User: The target is the SKP1 component from Macleaya cordata.

Target sequence: MSTVEKKVIIILKSYDGETFEVDEAIALESETIKQMIEDGCPDDGILLPNVTGNILAKVIEYCKKHVEMSSKLEDDEEKENLKKWDADFVKMID

Starting binder: SKIEQIRLMYALGAANAPEFLEKAREGKISRKDVRAYIRDLERQIRIVRRALREERDEFTEEEIKEAENMLKYFERLLKEAEEIDKKLAQ

Modelled complex:
Amino acid sequence: MSTVEKKVIIILKSYDGETFEVDEAIALESETIKQMIEDGCPDDGILLPNVTGNILAKVIEYCKKHVEMSSKLEDDEEKENLKKWDADFVKMID
Amino acid sequence: SKIEQIRLMYALGAANAPEFLEKAREGKISRKDVRAYIRDLERQIRIVRRALREERDEFTEEEIKEAENMLKYFERLLKEAEEIDKKLAQ
């Protein structure tokens, strides 16, 4: 049985002109971005018109961290580290 | 988890809202984009309200307070965006 690895890249653009190439699996961690992809993803990317590159970068980091942690949810130390990371994220977006 | 999705919605919809709304007041944002933002806020408010009403067992007490604070801010942003849309219609 062969496994074909397809790596789909989603282009996200910030209001202030920054561009981020994000693996689809990471982008889909956000239900908001997932809905935008399902509504139609333009070839030149999805513009997030009310978000700066700084915030978008943090959102992408959040999504990456949570995708990484999905395979390690039974490790109590990693769960505690994730909670600390989440707390920092919440402070940043406040 | 539900709180994680609410945090992501808040980051994408609210964290830079003062800058976005100020540009909209200055006429630098099309009315189409202001109305799209209103629809996004209305959807986000419905999602958070439903989660707090019907899925409270997926939240800690602290997470409920966090989500309620975010919901209040979404509601304030919606009022501001609606005021801008009304002025753009004139």

All structures and outcomes here are predicted, and none is measured.

Would the binder mutations E4S+N16D change predicted binding?

Reply: Yes, they strengthen it, making this mutant the running best. E4 sits near target D86; S4 removes that likely repulsion and hydrogen-bonds to target Y62. D16 keeps N16's hydrogen bonds to target T52. Neither first-helix mutation is tested alone.

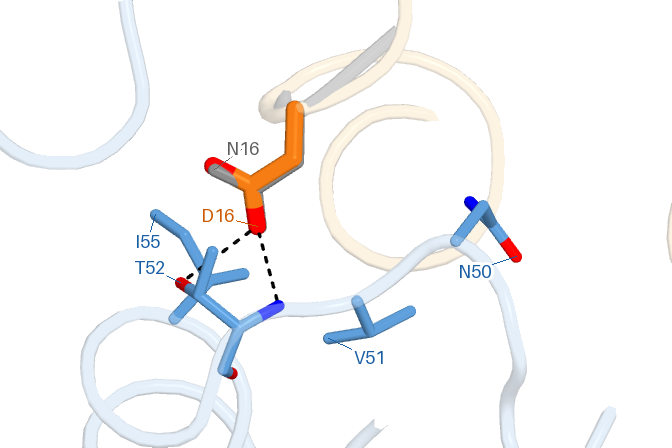
N16D beside target N50, V51, T52 and I55, with the old side chain gray, the new orange and target residues blue. The close-ups each come from a single predicted structure, whose polar contacts are dashed; the text counts only contacts that most of the models share.

User: Could L8W+K23Y boost affinity?

Reply: No, predicted binding falls sharply. In the first helix, L8 nestles against target S30, Y62 and C63, while K23 hydrogen-bonds to target Y15. The mutant cannot be placed reliably, so crowding by tryptophan is only a possibility.

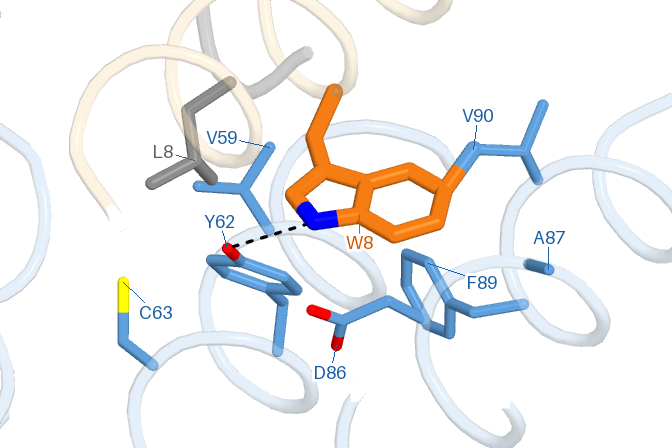
L8W among target V59, Y62, C63 and F89.

User: Is the R7W+D33R mutant a stronger binder than the running best?

Reply: No, it is predicted to be far weaker. R7 rests on target V90, and second-helix D33 on target P49. Without a dependable mutant structure, contacts cannot explain the loss.

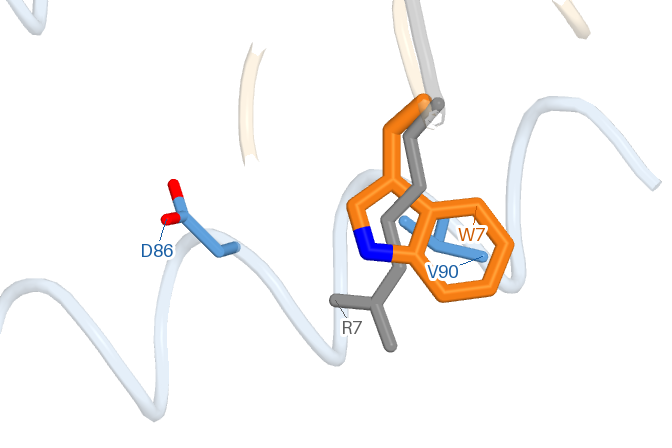
R7W beside target D86 and V90.

User: Would L8M+L12I+F20H bind any differently?

Reply: Yes, much more weakly in the prediction. Alongside L8, L12 meets target T32, I33 and V59, and F20 covers target P49 and N50. The mutant's placement is uncertain, but this hydrophobic face may need particular side-chain shapes.

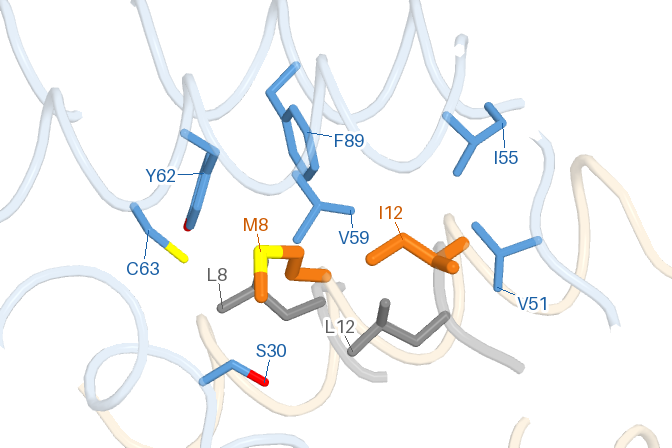
L8M and L12I, overlaid on the earlier design's pose, near target V51, V59, Y62 and C63.

User: Could I47Y improve binding?

Reply: Yes, predicted binding improves, and I47Y is carried forward. In the second helix, I47 lies against target E31 and Q35, whereas Y47 only grazes E31. Hydrogen bonds appear elsewhere, from binder S4 and Y10 to target D86 and D94 respectively, so the benefit may be indirect.

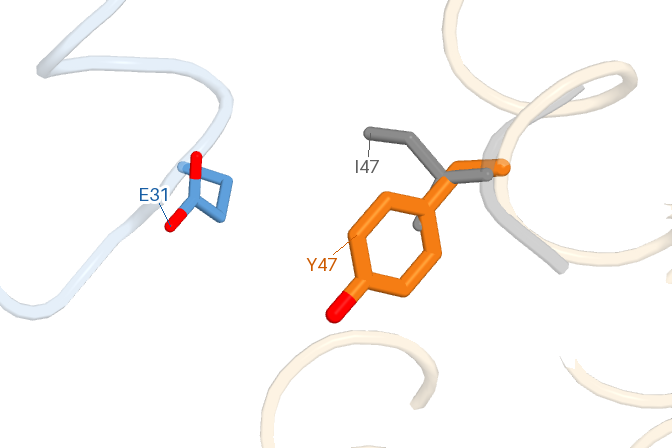
I47Y near target E31, with the earlier binder overlaid on the mutant's pose.

User: Is A11E a stronger binder than the running best?

Reply: No, it is predicted to be far weaker. First-helix A11 fits against target F89 and I93; glutamate keeps only I93, and binder L8 loses target C63. A charge is probably costly in this hydrophobic patch.

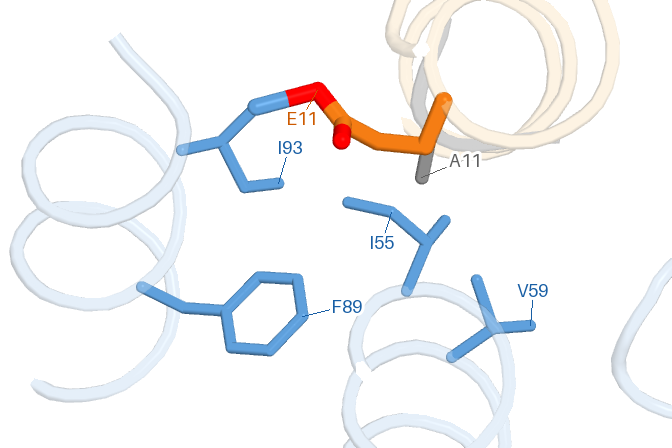
A11E among target I55, V59, F89 and I93.

User: Would R7G+A11V+K23L alter binding?

Reply: Yes, modelled binding weakens greatly. G7 gives up R7's contacts with target F89 and V90, V11 adds target V59, and L23 stays on target Y15. Glycine may also loosen the helix, though its effect is not isolated.

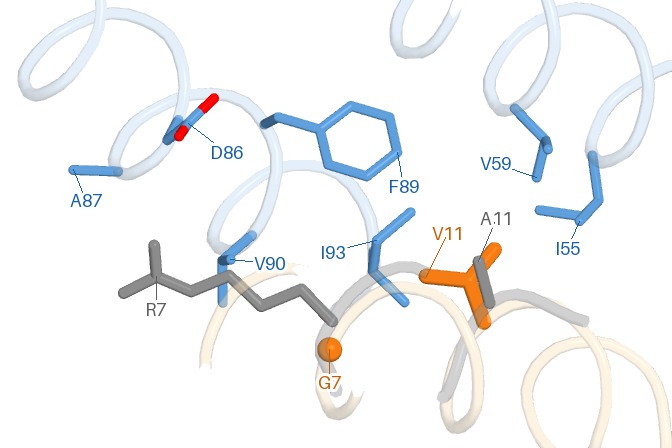
R7G and A11V near target V59, F89, V90 and I93.

User: Could K23Q+Q44K+M70Y raise affinity?

Reply: No, a large drop is predicted. Second-helix Q44's hydrogen bond to target T32 disappears. Binder position 23 loosens against target Y15, as does third-helix position 70 against target V90. Any of these could contribute.

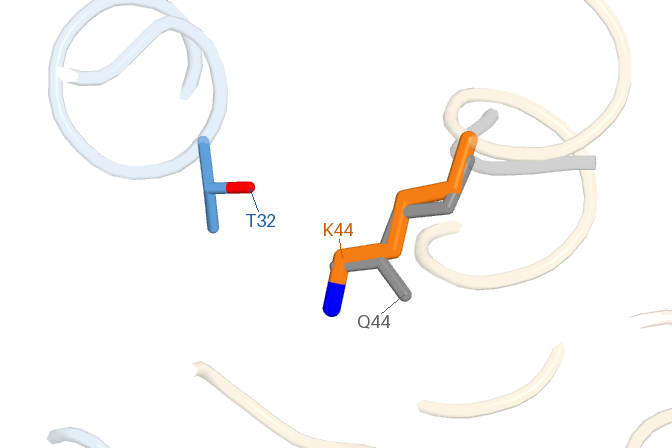
Q44K beside target T32.

User: Is L12F+Q44N+E66Q a tighter binder?

Reply: No, it is predicted to be weaker. F12 reaches target L48 and L56 but leaves V51, and the shorter N44 loses the hydrogen bond to target T32. Third-helix position 66 still only brushes target V90. A bulkier ring's extra reach does not guarantee a better fit.

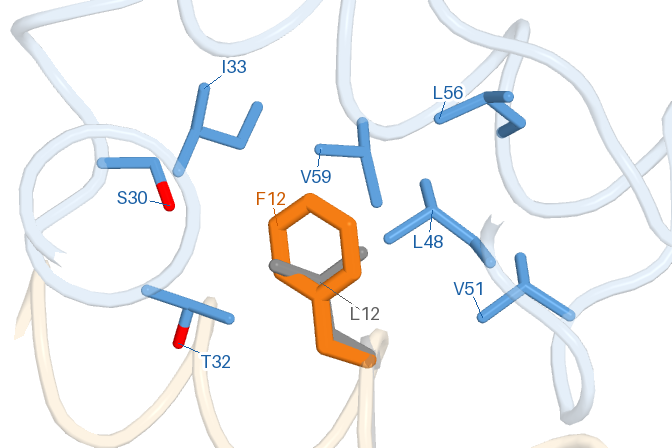
L12F among target I33, L48, V51, L56 and V59.

User: Would K23E bind differently from the running best?

Reply: No, predicted binding is essentially unchanged, so K23 stays. Glutamate still lies against target Y15 and adds a hydrogen bond to it. The sign of the charge seems unimportant here.

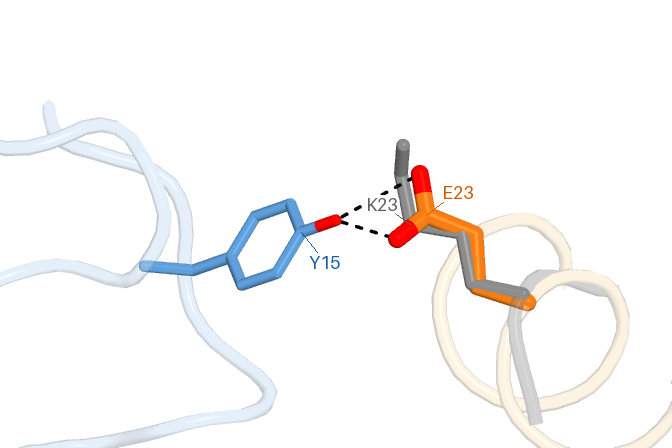
K23E beside target Y15.

User: Could A11V+K23D+D33T strengthen binding?

Reply: No, predicted binding declines. V11 retains target F89 and I93, D23 trades packing for a hydrogen bond with target Y15, and T33 retains target P49. Binder S4 loses its hold on target Y62, which may matter, but no single cause emerges.

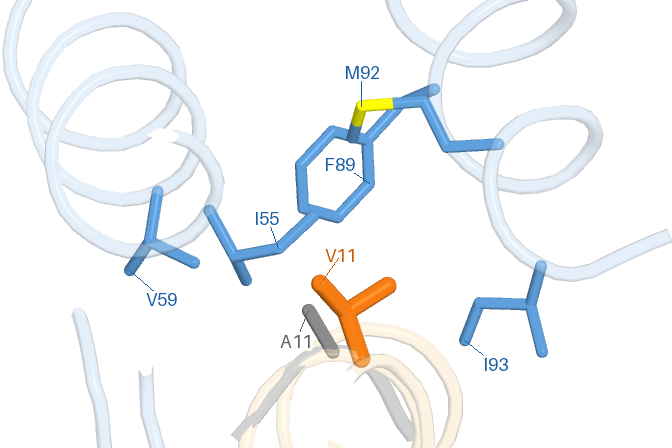
A11V near target I55, V59, F89, M92 and I93.

User: Is A11V+A36L+M70Y stronger than the running best?

Reply: No, it is predicted to be equivalent and is not kept. V11 preserves alanine's contacts, second-helix L36 just reaches target P49, and Y70 eases away from target V90. V11 and Y70 are tolerated here, so they may not explain the earlier losses, unless L36 compensates.

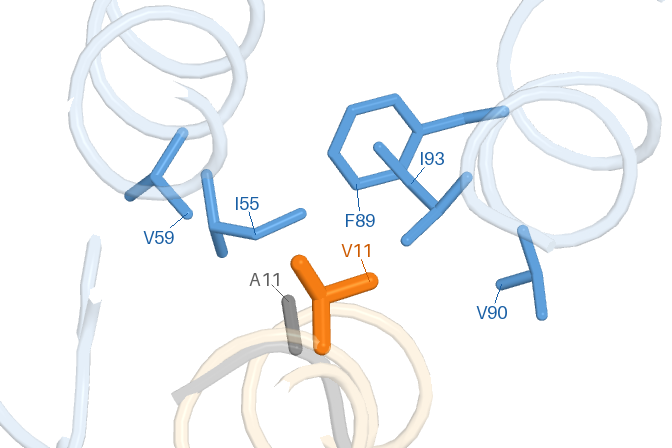
A11V near target I55, V59, F89, V90 and I93.

User: Would M9Q+A15I+D40I make a difference?

Reply: No, computed binding stays about level, and the running best stands. Position 9 remains marginal, I15 adds target I93 to alanine's contact with I55, and I40 settles onto target M36, which D40 only skims. The added hydrophobic contact brings no evident net gain.

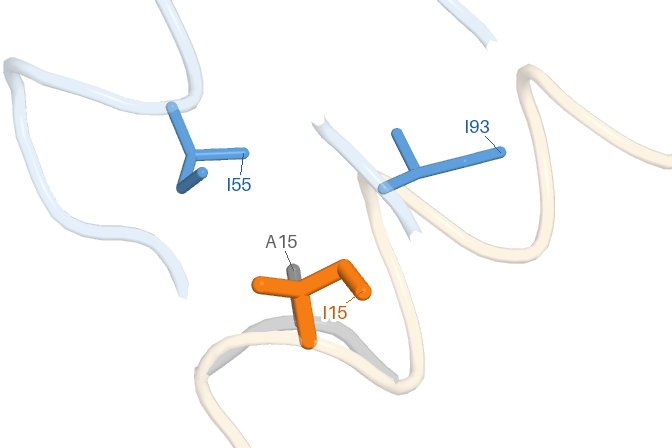
A15I beside target I55 and I93.

User: Could S4A+L8Y+K23R boost affinity?

Reply: No, predicted binding drops steeply, and the mutant has no reliable placement. Alanine cannot make S4's hydrogen bonds to target Y62 and D86, and tyrosine may not fit L8's site. Every mutant replacing L8 so far fares badly, though each carries other mutations.

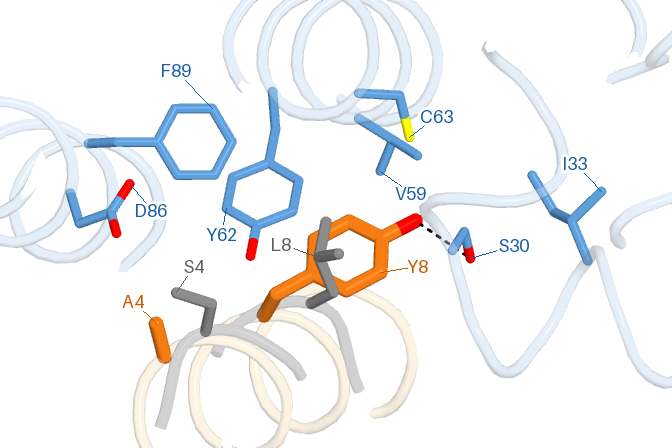
S4A and L8Y near target S30, Y62, C63, D86 and F89.

User: Is G13Q+D33Q a stronger binder?

Reply: No, it is predicted to be weaker. First-helix Q13 hydrogen-bonds to target N50, which glycine hardly reaches, and Q33 stays on target P49. Binder R7 loses target F89, but the contacts do not clearly explain the decline.

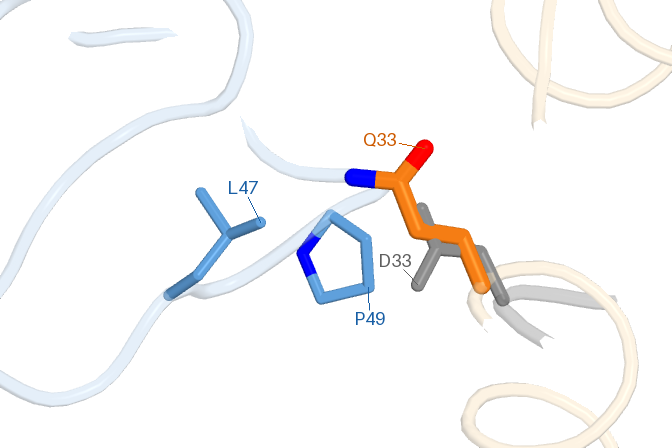
D33Q beside target L47 and P49.

User: Would K23L+D33Q+A36L bind any differently?

Reply: Yes, more strongly in the prediction, so all three are kept. L23 maintains contact with target Y15, which binder F20 now joins. Q33 adds a hydrogen bond to the backbone of target P49, and L36 rests on that proline, where A36 has no steady contact. Binder R39 also gains a salt bridge to target D39. Each mutation appears earlier in a mutant that fails to improve, so the benefit may depend on the combination.

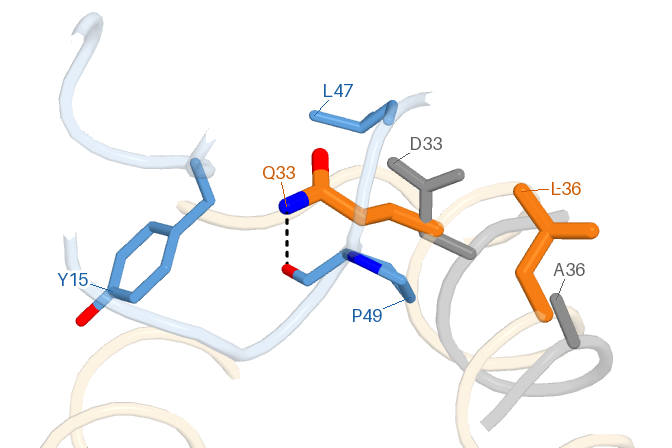
D33Q and A36L near target Y15, L47 and P49.

User: Which design is best overall?

Reply: The one carrying E4S+N16D+K23L+D33Q+A36L+I47Y. It is predicted to bind far better than the starting binder, with a confidently modelled interface.

Final binder: SKISQIRLMYALGAADAPEFLELAREGKISRKQVRLYIRDLERQIRYVRRALREERDEFTEEEIKEAENMLKYFERLLKEAEEIDKKLAQ

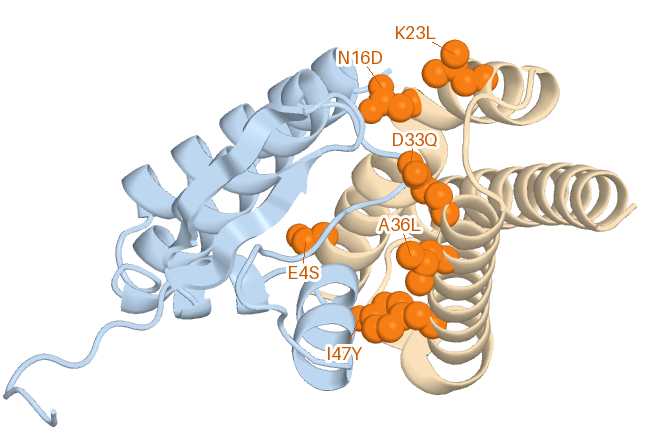
The final complex, with the target pale blue, the binder pale orange and side chains that differ from the start as orange spheres.

User: What does this target want from a binder?

Reply: The predictions favor a first helix with a closely fitting hydrophobic face: leucine at 8 against target Y62, C63 and F89, a small nonpolar residue at 11 beside target F89, leucine at 12 against target I33 and V59, and phenylalanine at 20 over target P49. Around that face they favor R7 lying on target V90, and hydrogen bonds from binder S4, Q5, Y10 and D16 to target Y62, the E29 and E31 backbone, D94 and T52 respectively. Position 23, by target Y15, accepts varied chemistry.

On the second helix, they favor Q33 and L36 together at target P49, arginines at 39 and 43 pairing with target D39, Q44 bonding to target T32, and tyrosine at 47.

They argue most directly against glutamate at 11. Less certainly, since these mutations come with others, they discourage replacing R7, L8, L12 or Q44.